How can a small binder hold on to a surface where greasy side chains lie among long, charged ones? That is the problem posed by this site on the probable cytokinin riboside 5'-monophosphate phosphoribohydrolase LOG4 of rice, where helices bearing leucine, alanine and lysine run beside loops rich in arginine and glycine. A ranked series of nanobody variants sampled it, each built on the best design so far. All structures and effects on binding were computational predictions, not measurements.

The target sequence: MDANHDKVVESGSRGGRGPVRTICVFCGSRRGNRPSFSAAALDLGKQLVERELDLVYGGGSGGLMGLVSKTVHDGGRHVLGVIPSALLPEEVSGETLGEAKVVRDMHERKSEMAKHADAFIALPGGYGTIEELLEIIAWAQLGIHNKPVGLLNVDGYYNNLLSLFDKGVEEGFIDAAARNIFVLADNAGELLTKLTEAAAAAAAAVEGGDGDQVDGEATAAAAGLKRKRS

The starting nanobody: EVKLVESGGGLVQPGGSLRLSCAASGFTFSNYNMAWYRQTPGKQRDLVADILQEDFINYGDSVKGRFTISRDNTKNTVYLQMNSLKPEDTAVYYCTAINFFLSRDDPPTISWGQGTQVTVSS

Structure prediction before any mutation:
């Protein structure tokens, strides 16, 4: 059960290094109206390849999704696209790069993407991208996952969203600590460094953990004794 | 130094055709993302078409089926064939290049041409 993590066999195995191996990317199904959006998607794909990271994404062939997936695939990394069957005509207009997994609905898509990911990044996008970003932030807030979340603020695209979050803190709807759930950068290299450092710090805290969290969780969580008695 | 020079713009009647060209110099053309953007008077710039390498092509919704982007790597030139032109296609058309190499350390950079005017007069 623990024998298979961290045991990297260098016999031609891809991408089996460190605690972060696979990045889930949420991004637009369109290119947007600035070449800076496309440049950032290409740069993110390049940074993933350089850091020997694999990609899981929404499976679309268009928009920024297509640029990221093609770059990672051309760089020899594993690419997994997760596509709801109902969205195949809208999101896939050509040949799918890498591995594709068709799922029943959007709930399965998000669950499957999160299952394969060690960290999440949002690039510029529309409502679907923002919805995915907000959901994964909320999941972290609720403790459903402890994986790092990154927001790539290309050319200030997310400035108004960030201002709304700050207003939420000011008006008491968002805890100040929750405002810091995600890391932020304006370029892919810096963002990935922050993500991998956050993941490494979390892994180190668990491994060197004192009795506070481990004994409380291990004894109380003796799995099947969760009770809604209150 | 990257230079992009557009040509082929002009005045055309609705339903007509034009072919824009963008001659590129100062870089290894075959690995660049090449694109056409347009700026309509009083409106935001929007993406018309792009082509990554040679065969990964994308079109804006309003031009799909009417415009065709292509590239000739031996001439370092990207083309935009515009058919069935409409008055709403009137704009300054800009060529762009994203300098992107998987095998290099440097971040992508963006270059713009000077633009070429297309006017579709009804």
């Amino acid at each position: 059960m623990d024998a298979n993590h961290d045991k990297v066999v260098e016999s031609g195995s891809r991408g089996g290094r460190g605690p972060v191996r696979t990045i889930c990317v949420f991004c637009g199904s369109r290119r947007g109206n600035r070449p800076s959006f496309s440049a950032a998607a290409l740069d993110l794909g390049k940074q993933l390849v350089e850091r020997e990271l694999d990609l899981v994404y929404g499976g679309g062939s268009g928009g920024l999704m297509g640029l990221v997936s093609k770059t990672v695939h051309d760089g020899g990394r594993h690419v997994l696209g997760v596509i709801p069957s109902a969205l195949l005509p809208e999101e896939v207009s050509g040949e799918t790069l890498g591995e594709a997994k068709v799922v029943r609905d959007m709930h399965e898509r998000k669950s499957e993407m999160a299952k394969h990911a060690d960290a999440f990044i949002a690039l510029p996008g529309g409502y679907g991208t923002i919805e995915e970003l907000l959901e994964i932030i909320a999941w972290a807030q609720l403790g459903i996952h402890n994986k790092p979340v990154g927001l790539l603020n290309v050319d200030g695209y997310y400035n108004n969203l960030l201002s709304l979050f700050d207003k939420g803190v000011e008006e008491g709807f968002i805890d100040a600590a929750a405002r810091n759930i995600f890391v932020l950068a304006d370029n892919a290299g810096e963002l990935l460094t922050k993500l991998t450092e956050a993941a490494a710090a979390a892994a180190a805290a668990v491994e060197g953990g004192d009795g506070d969290q481990v004994d409380g969780e291990a004894t109380a969580a003796a799995a099947g004794l969760k009770r809604k008695r209150s | 130094e990257v230079k992009l020079v557009e040509s082929g713009g002009g005045l055309v009647q609705p339903g007509g055709s034009l072919r824009l060209s963008c001659a590129a110099s100062g870089f290894t053309f075959s690995n660049y993302n090449m694109a056409w953007y347009r700026q309509t008077p009083g409106k935001q710039r929007d993406l018309v078409a792009d082509i990554l390498q040679e065969d990964f092509i994308n079109y804006g919704d309003s031009v799909k089926g009417r415009f065709t982007i292509s590239r000739d790597n031996t001439k370092n030139t990207v083309y935009l064939q515009m058919n069935s032109l409409k008055p709403e296609d009137t704009a300054v058309y800009y060529c762009t290049a994203i300098n992107f190499f998987l095998s290099r350390d440097d971040p992508p950079t963006i270059s713009w041409g000077q633009g070429t005017q297309v006017t579709v007069s009804s």

Numbering runs sequentially along each chain and follows no antibody scheme.

The first variant changed F to N at position 56 in CDR2, where the ring lay against the target's G66 and K70. The modelled interface deteriorated, and F56 stayed. The asparagine hydrogen-bonded to target R31 instead, apparently a poor exchange for the ring's packing.

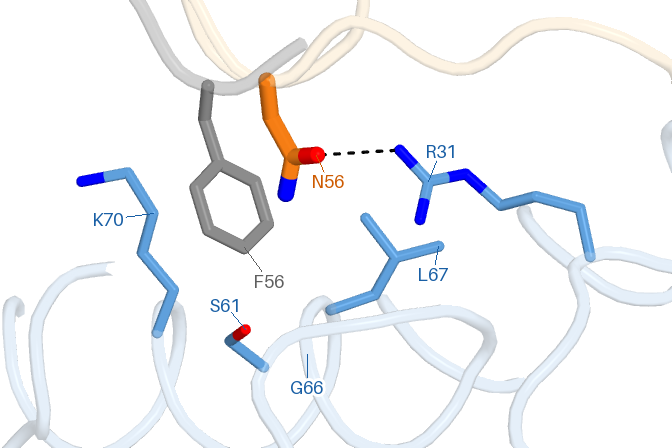
F to N at position 56, with the old side chain gray, the new one orange, and target R31, S61, G66, L67 and K70 blue. Throughout, dashed lines are the polar contacts of just the one model drawn; the description keeps to bonds found in a majority of the models.

Next came N to E at position 58 in CDR2, with P to K at position 107 in CDR3. The asparagine had touched target R31, while the proline had no steady partner. The pair was predicted to stabilize the complex, and both were kept. E58 formed a salt bridge with R31 and hydrogen bonds to the target backbone at R31 and G63, while K107 met target N187. Either change could have supplied the gain.

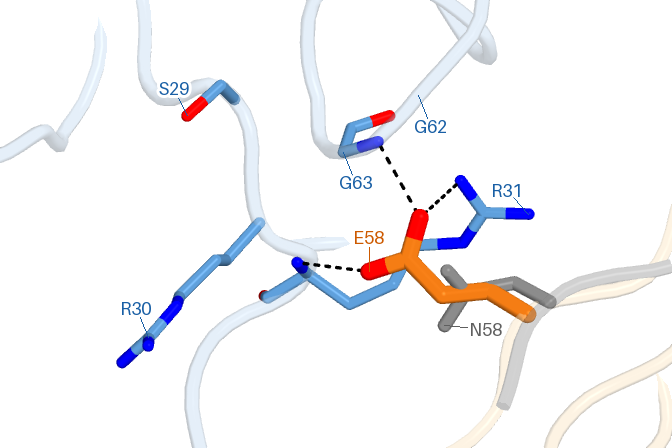
N to E at position 58, with target R30, R31, G62 and G63.

I to Y at position 98 in CDR3 was combined with K to N at position 107. The isoleucine had nestled among target P35, S38, A39 and L42, and the lysine against N187. By the model, this variant was far less likely to bind. Y98 missed P35, and N107 had no lasting contact. The tyrosine may have been too bulky, though its effect was not isolated.

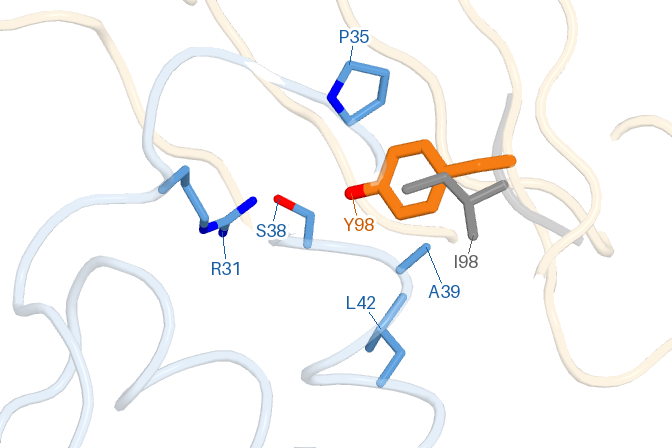
I to Y at position 98, with target P35, S38, A39 and L42.

F to I at position 100 replaced a CDR3 ring that rested on target L42. The modelled interface improved slightly, making this the best design so far. I100 kept L42, reached target D43 and K46, and made a backbone hydrogen bond to K46. A smaller, branched side chain may have let the loop settle along the helix.

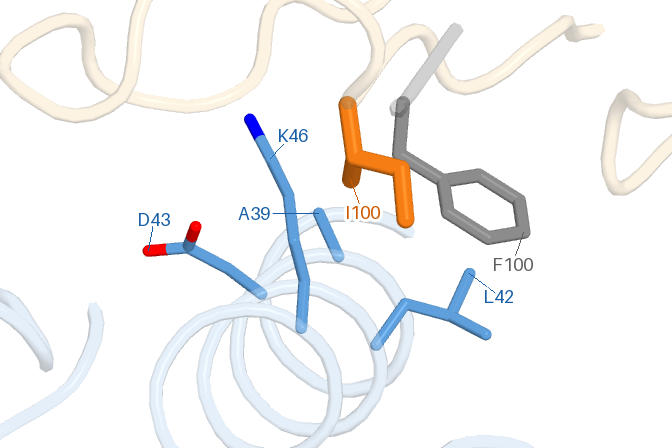
F to I at position 100, with target A39, L42, D43 and K46.

D to E at position 106 lengthened a CDR3 residue that now had no steady target contact. Predicted binding was essentially unchanged, so D106 remained. The glutamate only grazed target D43 and K46, probably too lightly to matter.

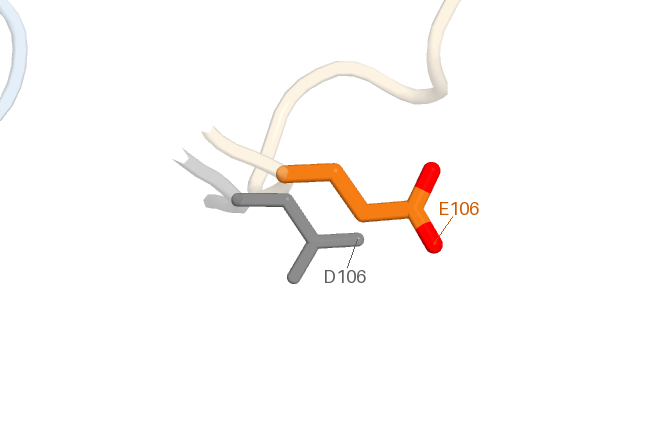
D to E at position 106, with no target residue near enough to draw.

E to D at position 58 shortened the side chain that engaged target R31 and G63. The modelled interface held about level, and E58 was retained. The aspartate still touched R31 but lacked the salt bridge and backbone hydrogen bonds, suggesting that those particular bonds were dispensable.

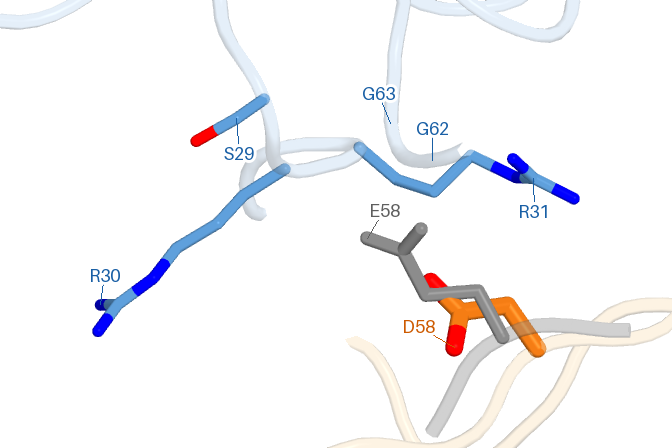
E to D at position 58, with target R30, R31, G62 and G63.

D to Y at position 50 replaced a CDR2 residue that also formed a salt bridge with target R31. The change was predicted to destabilize the complex severely. The model could no longer place the nanobody with confidence, plausibly because the charge was gone and a large ring needed room.

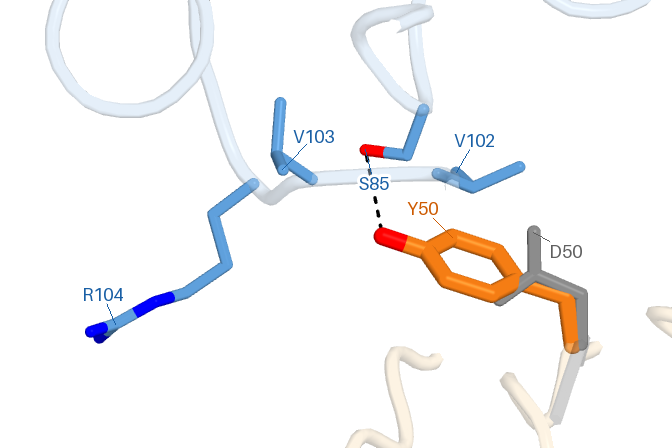
D to Y at position 50, with the old binder overlaid on the new pose near target S85, V102, V103 and R104.

Another variant paired Q to D at position 53 in CDR2 with I to L at position 98. The glutamine had hydrogen-bonded to target K70, and the isoleucine had touched S38, A39 and L42. The modelled interface deteriorated sharply, and neither change was kept. Yet D53 formed a salt bridge with K70, and L98 kept the same neighbours. Some packing was lost elsewhere, but the contacts do not readily explain so large a drop.

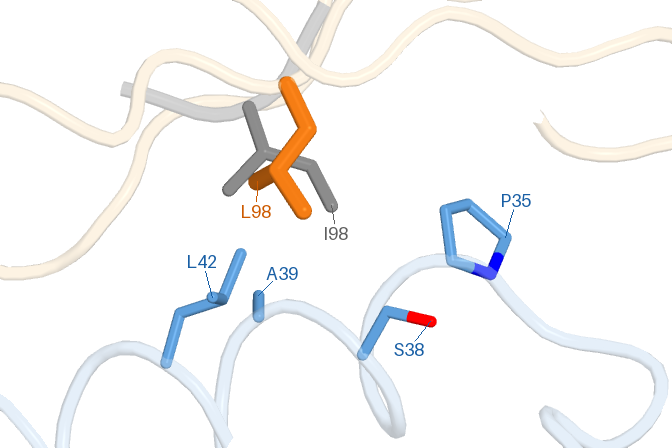
I to L at position 98, with target P35, S38, A39 and L42.

F to S at position 56 removed the ring that by now covered target G66, L67 and K70. The result was less likely to bind, by the model. Serine hydrogen-bonded to target R31 and still touched K70, but left G66 and L67. As with asparagine, a small polar group seemed unable to replace a broad nonpolar face.

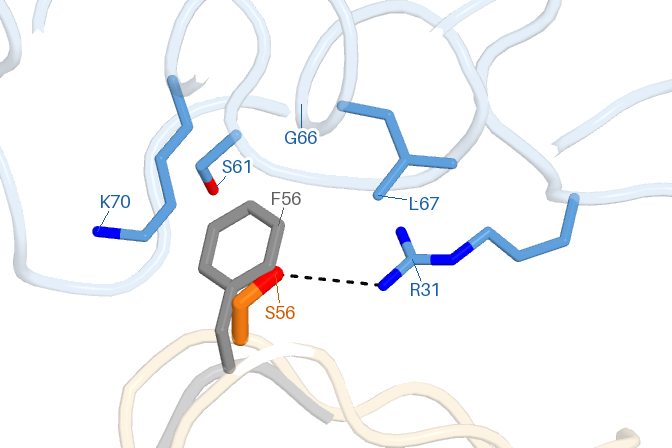
F to S at position 56, with target R31, G66, L67 and K70.

D to G at position 55 in CDR2 came with R to A at position 104 in CDR3. The aspartate had no steady target partner, while the arginine made a backbone hydrogen bond to target Q47 and lay against the like-charged R51. Together the changes were predicted to destabilize the complex greatly. A104 kept the backbone bond and touched target E50, and G55 stayed out of contact. Elsewhere in CDR2, D50 and Q53 lost contacts, hinting that the loop had shifted.

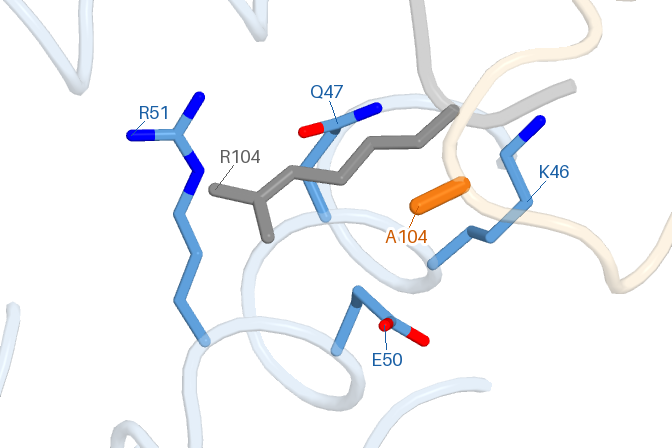
R to A at position 104, with target K46, Q47, E50 and R51.

S to Q at position 103 enlarged a CDR3 residue that just brushed target K46. The model found binding about as likely as before, and the serine stayed. Q103 made a hydrogen bond to K46, but through the backbone, which may be why the longer side chain added nothing evident.

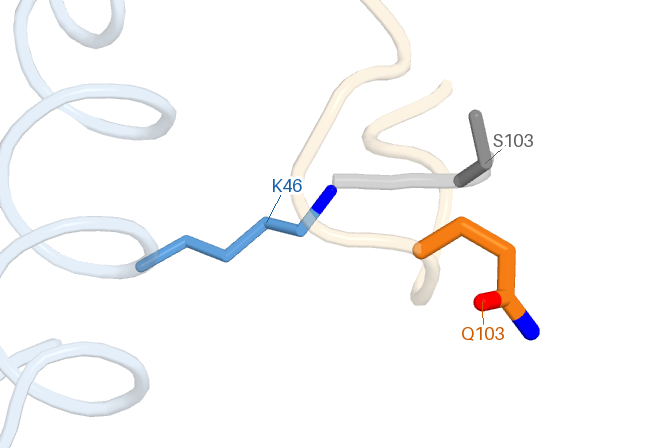
S to Q at position 103, with target K46.

D to Q at position 50 and E to Y at position 58 together replaced the acids that paired with target R31. The modelled interface deteriorated drastically, and no reliable placement emerged. Losing the negative charge around R31 is a likely cause, although this variant could not separate the two changes.

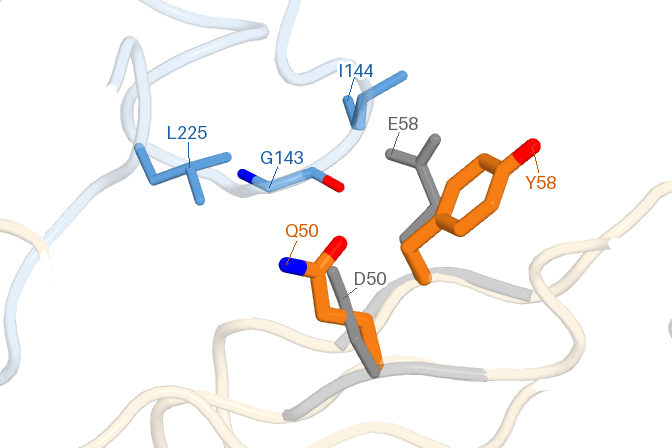
E to Y at position 58 and D to Q at position 50, with the old binder overlaid on the new pose near target G143, I144 and L225.

R to A at position 104 was then made alone, again removing the arginine beside target Q47 and R51. Predicted stability hardly moved, and the change was not carried forward. Alanine made backbone hydrogen bonds to target Q47 and E50, so the long side chain appeared unnecessary. The earlier drop therefore probably came from glycine at position 55, alone or in combination.

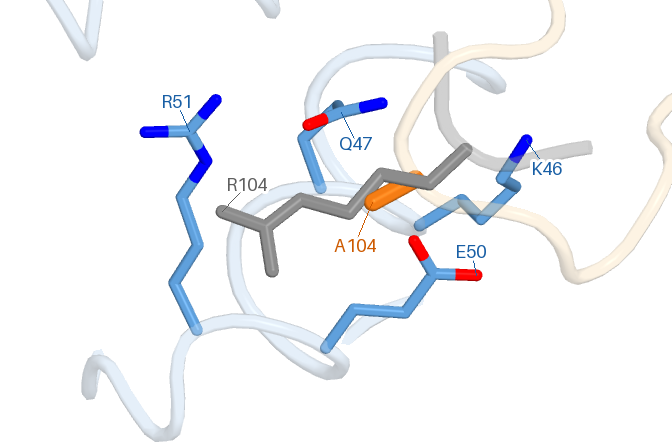
R to A at position 104, with target K46, Q47, E50 and R51.

N to L at position 33 altered the CDR1 residue that leaned on target L42. This variant was more likely to bind, by the model, and became the best design so far. L33 touched the same partner and added no others. The likely benefit was a better chemical match, with hydrocarbon replacing a polar amide against the target's leucine.

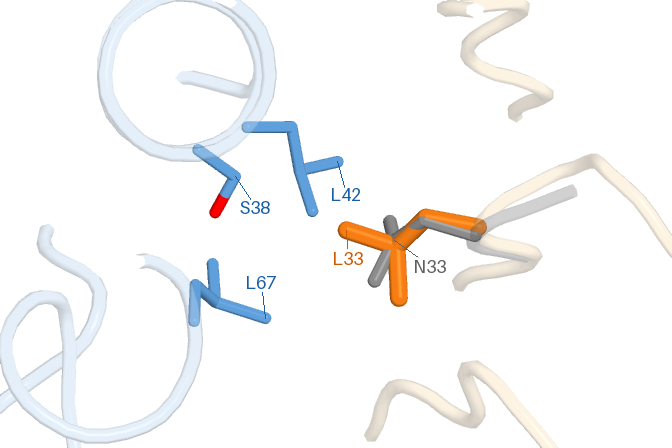
N to L at binder position 33, with target S38, L42 and L67.

P to M at position 108 replaced a CDR3 proline seated against target A39 and D43. The modelled interface was about as good as before, so the proline stayed. Methionine also reached target L42, but the extra contact brought no clear benefit.

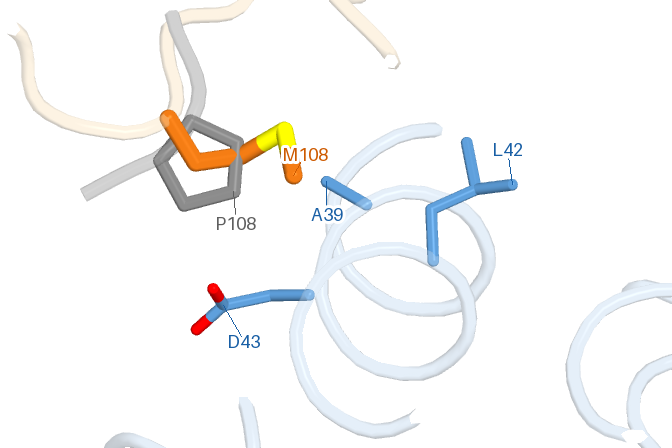
P to M at position 108, with target A39, L42 and D43.

D to Q at position 50, this time alone, replaced the aspartate paired with target R31 while leaving the binder's E58 in place. Binding became far less likely, by the model. Glutamine still touched R31 and hydrogen-bonded to target S38, but could form no salt bridge. Together with the tyrosine result, this suggests that the position needed a compact, negatively charged side chain.

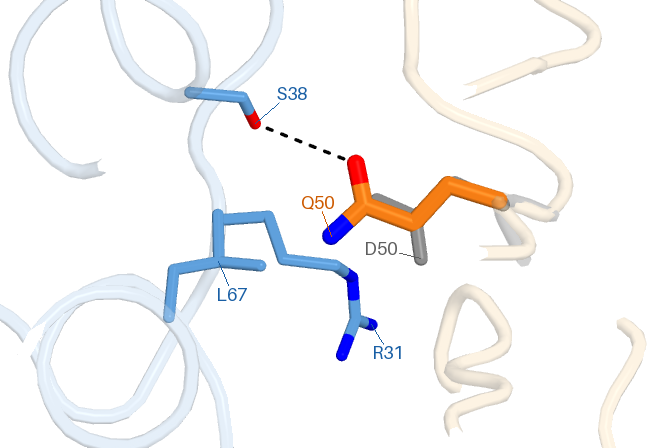
D to Q at position 50, with target R31, S38 and L67.

I to S at position 110 shrank a CDR3 side chain spanning target P35, S36 and A39. The change was predicted to destabilize the complex and was dropped. Serine reached only P35, and the binder's P108 lost its hold on target A39 and D43. The isoleucine's nonpolar bulk probably helped seat this stretch of the loop.

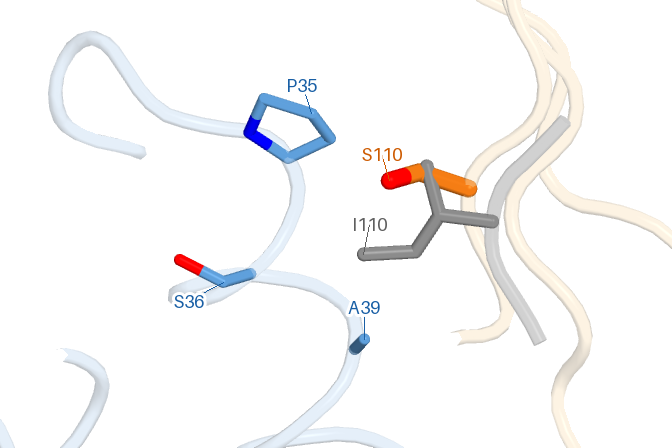
I to S at position 110, with target P35, S36 and A39.

P to I at position 108 put a branched side chain where proline met target A39 and D43. The model rated the complex about equally stable, and P108 was kept. Isoleucine extended to target L42 and K46, but as with methionine, the binder's F56 lost touch with target L67. Gains and losses may have cancelled.

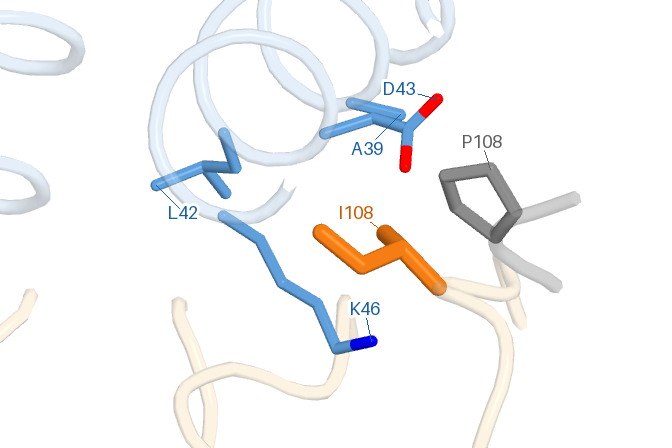
P to I at position 108, with target A39, L42, D43 and K46.

The best design overall carried N to L at position 33, N to E at position 58, F to I at position 100 and P to K at position 107. Its interface was confidently predicted, and by the model it was far more likely to bind than the start.

Its sequence: EVKLVESGGGLVQPGGSLRLSCAASGFTFSNYLMAWYRQTPGKQRDLVADILQEDFIEYGDSVKGRFTISRDNTKNTVYLQMNSLKPEDTAVYYCTAINIFLSRDDKPTISWGQGTQVTVSS

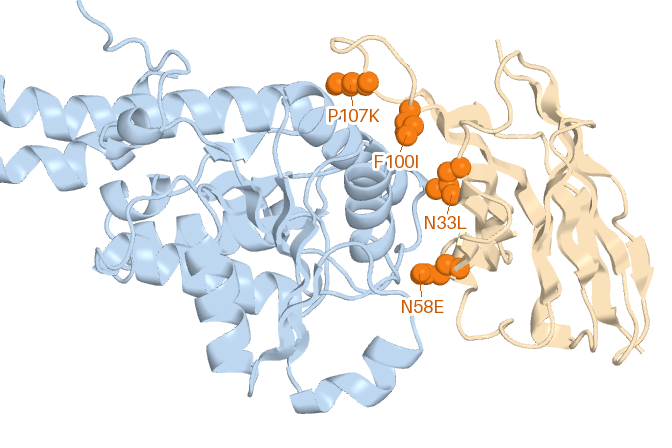
The whole final complex, with the target pale blue, the binder pale orange and the side chains that differ from the start as orange spheres.

The predictions favor, first, negative charge at the target's arginine loop. The binder's D50 paired with R31, and every variant that replaced it fared far worse. Position 58 accepted either acid, while framework D61, never varied, paired with target R30.

They also favor nonpolar cover for the helices: the binder's L33 and I100 on target L42, F56 across G66, L67 and K70, and I110 by P35 and A39. Isoleucine is the safer choice at position 98, though its replacements were only tested alongside other changes. The framework's Y37, L47 and W112 added contacts whose importance went untested, while binder positions 103, 104, 106 and 108 tolerated the single changes tried without benefiting.

What the predictions advise against is neutralizing position 50, putting small polar residues at 56 or 110 and, less certainly, placing glycine at 55. On this target, they favor keeping the central charge pair and the nonpolar packing over trading either for a new hydrogen bond.